This computational study concerns the DUF4224 domain-containing protein from Alcaligenaceae and a nanobody modelled against it, numbered sequentially along the chain.

Target sequence: MSEFAEDDDLFAITGYRRATEQRKVLDEEGIPYKPRGTKTLVLKIHVRAWFEGAPIRRHAEPNMGAIT
Starting nanobody, the first current lead: QVQLQESGGGLVQAGGSLRLSCAASGGTDSINIMGWFRQAPGKEREFVAASNWRSGSTYYADSVRGRFTISRDNAKNTVYLEMNSLKPEDTAVYYCAAIYVLRGTITEPGLRTFWGQGTQVTVSS

In silico complex, binder last:
């Protein structure tokens, strides 16, 4: 019974382990969260909604994957 | 750099099953998330499933939950999609995706998605 994203999921999405930095990225991505002390609570349903759009949006330009 | 190769697609009757594979090579050390997306003719690419390799967490689109299972073999850098109870509306090209956030020497992380070339799944009625 885990309605909330794991810490490793937050790391994979935001690139940060510190809550302050995570929240900056979550704000930029439009992912709802609740701060609870030093923890950032994100519902799994909102992580799924992020998967439905962000990977496609961020790779819409083909030049990002073609070189190097 | 990262290259993804899908396999396992094909033609199957409604109610049938298929298992897709996606092997990752080149630059795989930073991949934390791999997943599957699909694109039917005339439609936009849509999310199917994703797995976080560290946590084991899995996420599924509503349309496939309970029918599809994503899994992985870290030793082979391979992710799988077991598709059961297939329906004609599952017909699409299925793309593997490697998803991770890049950080440079500046503090501006960026999301990056690497896509495979796709494998066709056709479900006949």
């Amino acid at each position: 019974m885990s309605e909330f994203a794991e810490d490793d999921d937050l790391f994979a999405i935001t690139g940060y382990r510190r809550a302050t930095e995570q929240r900056k990225v979550l704000d930029e991505e439009g992912i709802p969260y609740k701060p609870r002390g030093t923890k950032t609570l994100v519902l799994k349903i909102h992580v799924r909604a992020w998967f439905e759009g962000a990977p496609i949006r961020r790779h819409a330009e083909p030049n990002m994957g073609a070189i190097t | 750099q990262v290259q993804l190769q899908e396999s396992g697609g094909g033609l199957v009757q409604a109610g049938g099953s298929l298992r897709l594979s996606c092997a990752a090579s080149g630059g795989t050390d930073s991949i934390n998330i791999m997943g599957w997306f699909r694109q039917a003719p005339g439609k936009e690419r849509e999310f199917v499933a994703a797995s976080n390799w560290r946590s084991g967490s899995t996420y599924y689109a509503d349309s496939v939950r309970g029918r599809f299972t994503i899994s992985r073999d870290n030793a082979k850098n391979t992710v799988y999609l077991e598709m059961n109870s297939l329906k004609p509306e599952d017909t699409a090209v299925y793309y593997c995706a490697a998803i991770y956030v890049l950080r440079g020497t500046i503090t501006e992380p960026g999301l990056r998605t690497f896509w495979g070339q796709g494998t066709q799944v056709t479900v006949s009625s």

Every structure and every outcome below is computed; no experiment has tested any of them.

Trial 1 makes the substitution N52L in CDR2. In the starting design, Asn52 hydrogen-bonds to target Asp9 and to the backbone of target Asp8. The substitution is predicted to improve binding, and N52L enters the current lead. Leu52 packs against target Asp9, Ala12 and Phe51. A plausible reason is that a greasy side chain suits Ala12 and Phe51 well enough to repay the lost hydrogen bonds.

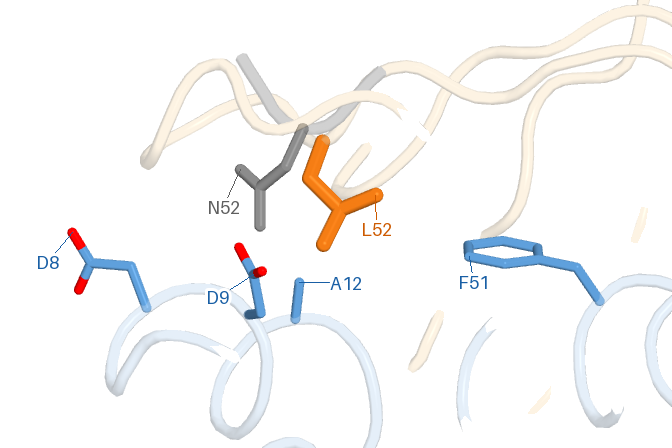
Close-up of N52L, with the old side chain in gray, the new one in orange and target residues Asp8, Asp9, Ala12 and Phe51 in blue. Dashes in these pictures mark polar contacts in a single prediction; a bond that most other predictions lack is treated as absent in the text.

Trial 2 combines S57L/R103N/G104R. Ser57, in CDR2, hydrogen-bonds to target Asp9. In CDR3, Arg103 hydrogen-bonds to the backbone of target Thr14 and packs against Gly15, Tyr16 and Val25, while Gly104 has no steady target contact. Predicted affinity falls sharply, so the current lead stands. Leu57 only packs against Asp9, Asn103 keeps a marginal contact with Tyr16, and Arg104 grazes Tyr16 and Glu28. The shorter Asn103 probably cannot replace Arg103's reach, but the trial does not separate the three effects.

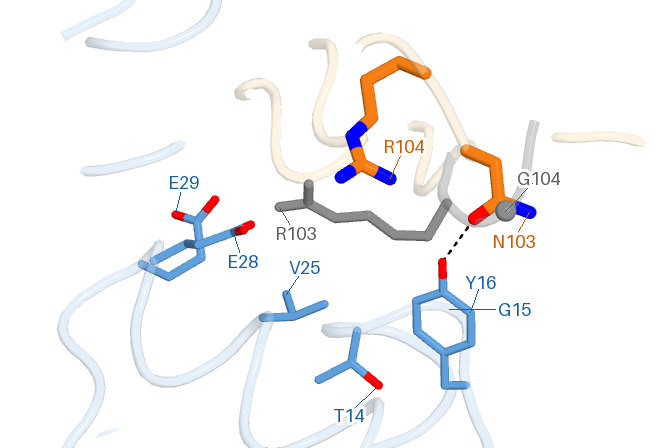
Close-up of R103N and G104R beside target residues Thr14, Gly15, Tyr16, Val25, Glu28 and Glu29.

Trial 3 tests R54Y/Y59Q/E108L. In CDR2, Arg54 packs on target Asp8 and Phe11 but lies near the like-charged Arg17; Tyr59 hydrogen-bonds to Asp9 and packs on Lys44, Val47, Arg48 and Phe51. Glu108, in CDR3, has no steady contact. The predicted effect is strongly negative, and the substitutions are dropped. The model gives no trustworthy placement of this variant, so new contacts cannot be read. Losing Tyr59's aromatic ring may contribute, though nothing here isolates it.

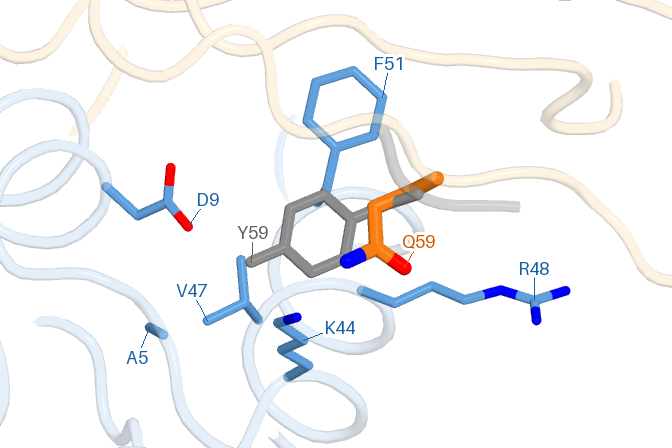
Close-up of Y59Q with target residues Ala5, Asp9, Lys44, Val47, Arg48 and Phe51.

Trial 4 makes L111M in CDR3, where Leu111 packs against target Trp50. The variant ranks level with the current lead, which is kept. Met111 still packs on Trp50 and also reaches Ala54 and Arg58. One hydrophobic side chain replaces another of similar size, which may be why the extra contacts bring no predicted gain.

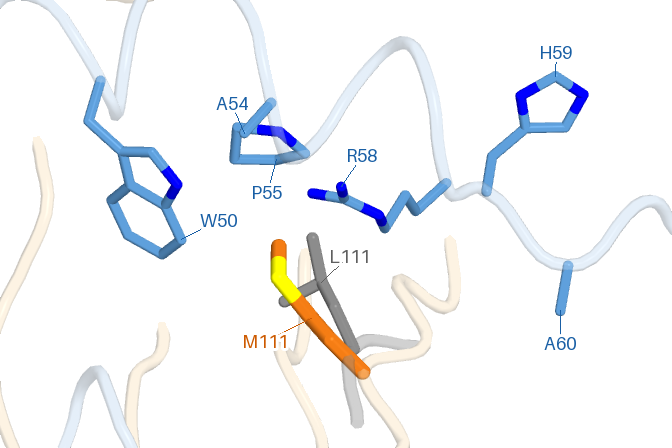
Close-up of L111M with target residues Trp50, Ala54, Pro55, Arg58, His59 and Ala60.

Trial 5 makes A50K in CDR2. Ala50 is a small residue packed against target Phe51. The modelled interaction becomes far weaker, and Ala50 stays. No reliable pose emerges for the variant, so its contacts remain unknown. A long, charged lysine is likely a poor match for a spot where a small, nonpolar side chain meets an aromatic ring.

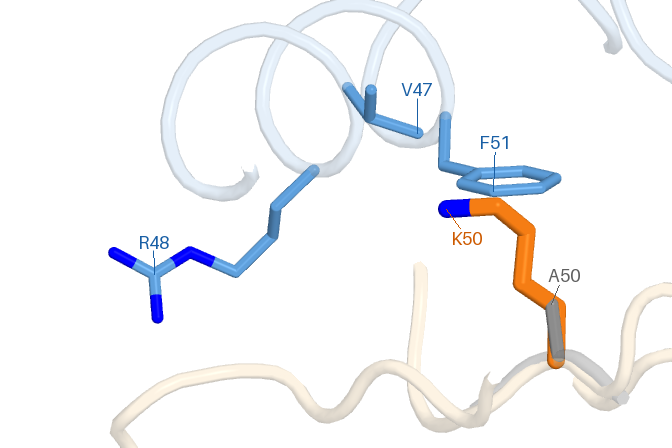
Close-up of A50K, laid onto the earlier design's pose, near target residues Val47, Arg48 and Phe51.

Trial 6 pairs N32L/G104L, in CDR1 and CDR3. Neither Asn32 nor Gly104 has a steady target contact in the current lead. The pair ranks much lower and is not carried forward. Leu32 packs on target Ala12, but Leu104 still touches nothing steadily. The binder shifts, and Thr113 loses both its packing on Pro55 and its hydrogen bond to that residue's backbone. Those losses may outweigh the contact gained by Leu32; which substitution causes the shift is unclear.

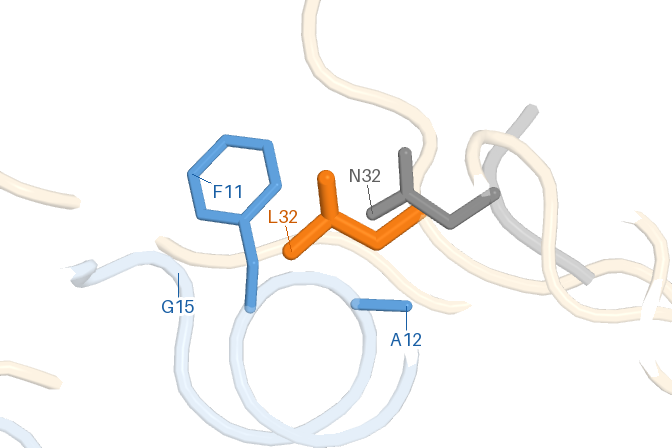
Close-up of N32L with target residues Phe11, Ala12 and Gly15.

Trial 7 pairs A50F/R54E, both in CDR2. Ala50 packs on target Phe51; Arg54 packs on Asp8 and Phe11, close to Arg17. Predicted affinity drops by a large margin, leaving the current lead unchanged. Phe50 packs on Phe51 and Pro55, while Glu54 retains only Phe11. The pose shifts, and Thr113 loses its hydrogen bond to the Pro55 backbone. Added bulk at 50 and a negative charge near acidic Asp8 are both possible causes, but they are not separated.

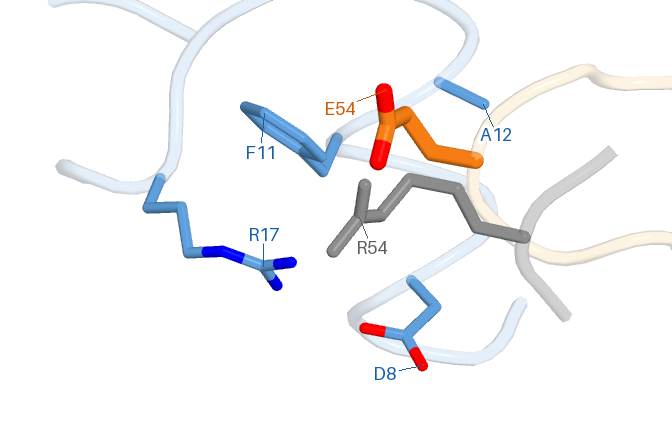
Close-up of R54E with target residues Asp8, Phe11, Ala12 and Arg17.

Trial 8 makes G104P in CDR3, again at a glycine without steady target contact. The predicted effect is essentially neutral, and Gly104 is retained. Pro104 does not contact the target steadily either, although nearby Val101 now packs on Gly15. With no direct contact made or lost at 104, a small effect is unsurprising.

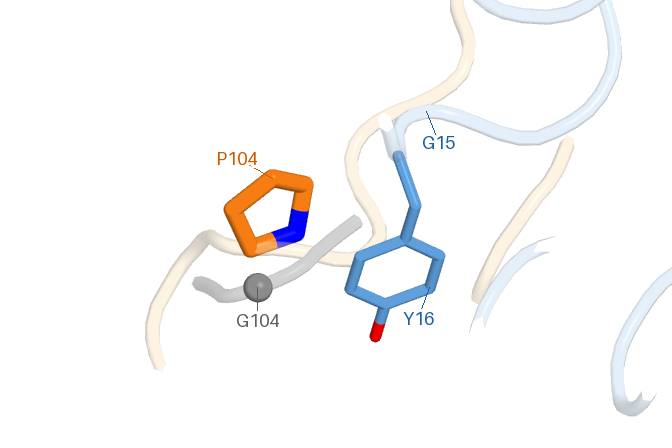
Close-up of G104P with target residues Gly15 and Tyr16.

Trial 9 makes R103W in CDR3. Arg103 hydrogen-bonds to the target's Thr14 backbone and packs on Gly15, Tyr16 and Val25. The substitution is predicted to impair binding, so Arg103 remains. Trp103 packs on Phe11, Gly15 and Tyr16 and hydrogen-bonds to the Gly15 backbone. Elsewhere, Val101 loses Ile13 and Thr113 loses its packing on Pro55. The new contacts at 103 look substantial, so they do not explain the decline; the losses elsewhere may.

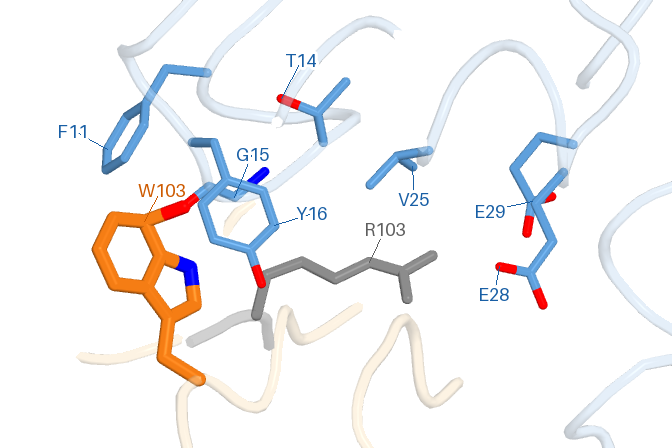
Close-up of R103W with target residues Phe11, Thr14, Gly15, Tyr16, Val25, Glu28 and Glu29.

Trial 10 combines G110R/L111Y/T113W in CDR3. Gly110 has no steady contact and Leu111 packs on target Trp50. Thr113 packs on Pro55, hydrogen-bonds to its backbone, and shares a backbone-to-backbone hydrogen bond with Ala60. The modelled interaction gets stronger, and all three substitutions join the current lead. Arg110 forms a salt bridge with Glu28 and packs on Val25; Tyr111 packs on Glu29 and Trp50 and hydrogen-bonds to the Ile13 backbone; Trp113 packs on Ala54 and His59. The binder also shifts. Opposite charge at 110 and larger aromatic surfaces at 111 and 113 plausibly help, but their shares are unknown.

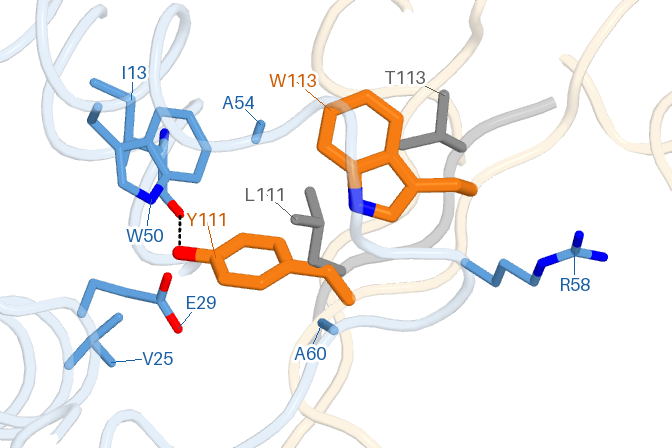
Close-up of L111Y and T113W with target residues Ile13, Val25, Glu29, Trp50, Ala54, Arg58 and Ala60.

Trial 11 pairs L52I/Y59H in CDR2. Leu52 packs on target Asp9, Ala12, Ile13 and Phe51; Tyr59 hydrogen-bonds to Asp9 and packs on Lys44, Val47, Arg48 and Phe51. The pair ranks lower, and the current lead keeps Leu52 and Tyr59. Ile52 retains Asp9 and Ala12, while His59 retains only Val47 and Phe51. The reduced contact at both positions fits the decline, without showing which matters more.

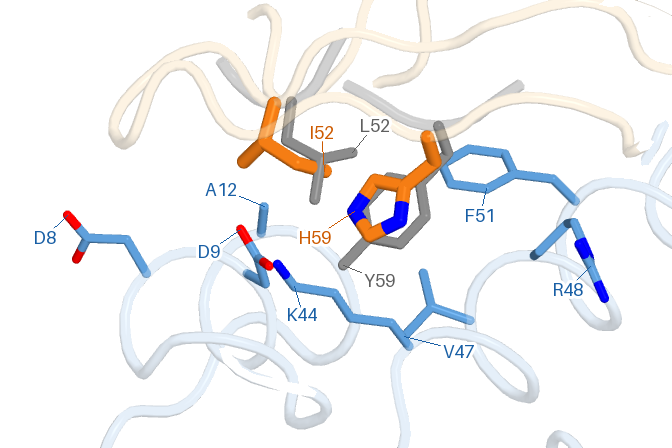
Close-up of Y59H and L52I with target residues Asp8, Asp9, Ala12, Lys44, Val47, Arg48 and Phe51.

Trial 12 makes A50M, once more where Ala50 packs on target Phe51. Predicted affinity falls, and the substitution is set aside. Met50 still packs on Phe51, but the pose shifts: Asn32 loses its hydrogen bond to the Ala12 backbone, and Ser55 loses its packing on Asp8. The longer side chain may take up more room than this spot allows.

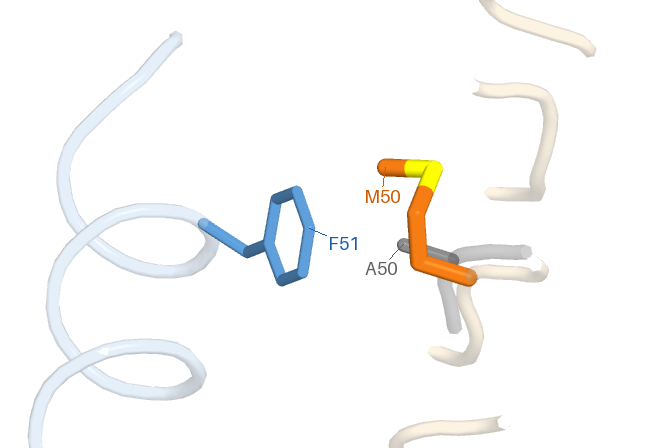
Close-up of A50M with target residue Phe51.

Trial 13 pairs I33L/R110Q. Ile33, in CDR1, packs on target Trp50 and Phe51; Arg110, in CDR3, packs on Val25 and forms the salt bridge with Glu28. The pair is predicted to impair binding severely, so neither change is adopted. Leu33 keeps only Phe51, Gln110 has no steady contact, and the pose shifts. Losing the charge pairing with Glu28 is a likely contributor, but I33L cannot be excluded.

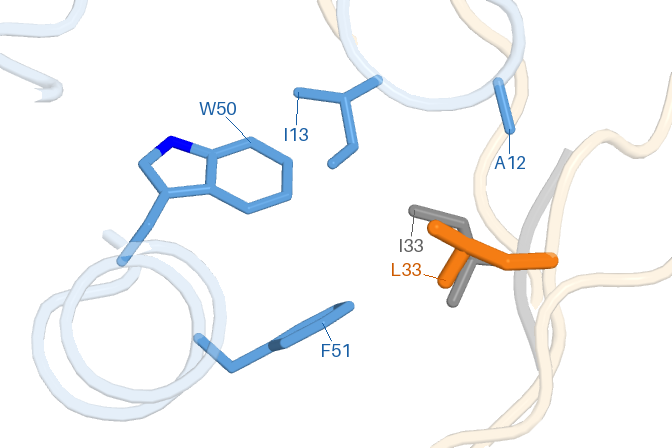
Close-up of I33L with target residues Ala12, Ile13, Trp50 and Phe51.

Trial 14 pairs L52I/P109G. Leu52 packs on target Asp9, Ala12, Ile13 and Phe51, and Pro109, in CDR3, packs on His59. The predicted effect is positive, and both substitutions enter the current lead. Ile52 packs only on Asp9, and Gly109 has no steady contact. Elsewhere, Val101 and Arg103 gain packing on Gly15, and Gly104's backbone hydrogen-bonds to Tyr16. Those CDR3 gains may offset the direct losses; glycine's flexibility could help, though the pairing leaves this open.

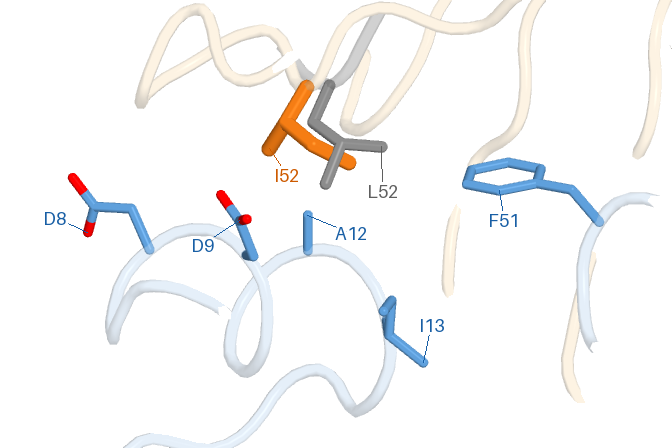
Close-up of L52I with target residues Asp8, Asp9, Ala12, Ile13 and Phe51.

Trial 15 combines A50I/Y59D/W113V. Ala50 packs on target Phe51; Tyr59 hydrogen-bonds to Asp9 and packs on Lys44, Val47 and Phe51; Trp113 packs on Ala54. The variant ranks far lower, and the current lead holds. Ile50 still packs on Phe51, Asp59 reaches only Arg48, and Val113 packs on Pro55. The pose shifts and Arg103 loses its contacts with Gly15 and Tyr16. Swapping Tyr59 for a small acid near Asp9 is a plausible liability, but the three effects remain entangled.

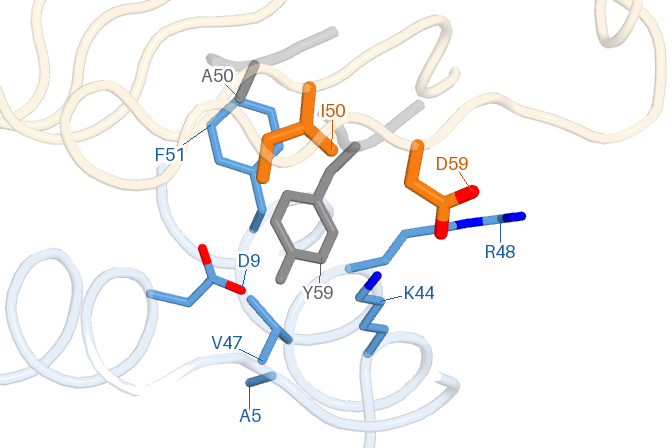
Close-up of Y59D and A50I with target residues Ala5, Asp9, Lys44, Val47, Arg48 and Phe51.

Trial 16 makes R54L in CDR2. Arg54 packs on target Asp8 and Phe11 and forms a salt bridge with Asp8, while sitting near like-charged Arg17. Predicted affinity is practically unchanged, so Arg54 stays. Leu54 keeps the packing on Asp8 and Phe11. Losing the salt bridge may be balanced by relief from the nearby positive charge.

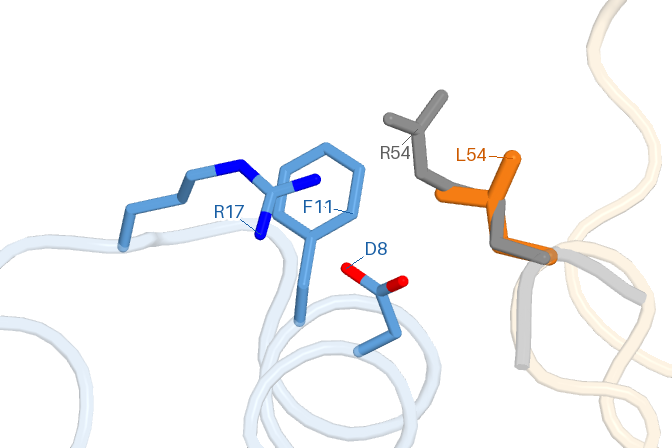
Close-up of R54L with target residues Asp8, Phe11 and Arg17.

The overall best is the design from trial 14, carrying N52I/P109G/G110R/L111Y/T113W relative to the start and predicted to bind far better than it.

Final sequence: QVQLQESGGGLVQAGGSLRLSCAASGGTDSINIMGWFRQAPGKEREFVAASIWRSGSTYYADSVRGRFTISRDNAKNTVYLEMNSLKPEDTAVYYCAAIYVLRGTITEGRYRWFWGQGTQVTVSS

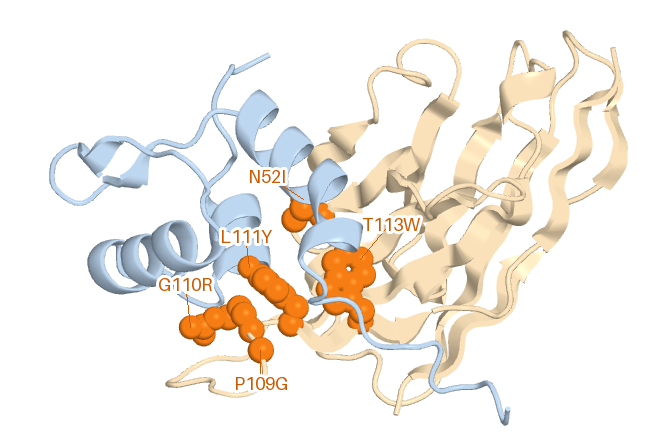
The whole final complex, with the target in pale blue, the binder in pale orange and the side chains that differ from the start as orange spheres.

For this target, the predictions favor a small, nonpolar residue at binder position 50, facing Phe51: Lys and Met each do worse alone, and Phe and Ile appear only in losing combinations. At 52, they favor a hydrophobic side chain; Leu beats Asn directly, while Ile succeeds only alongside P109G. Tyr59 is best kept, since Gln, His and Asp all sit in losing combinations, and it joins Asp9 to the surface around Val47 and Phe51. Arg103 also merits keeping near Gly15 and Tyr16: Trp is worse alone, and Asn fails in company.

Along CDR3, the favored set is a positive charge at 110 to meet Glu28, with aromatic side chains at 111 and 113 near Trp50 and Ala54, though their benefit is shown only jointly. Position 54 tolerates Leu as well as Arg, so its salt bridge with Asp8 seems dispensable; Glu there is a doubtful choice beside the acidic patch. Position 104 tolerates Pro. Above all, the predictions advise against bulk at 50 and against giving up Tyr59's broad contact.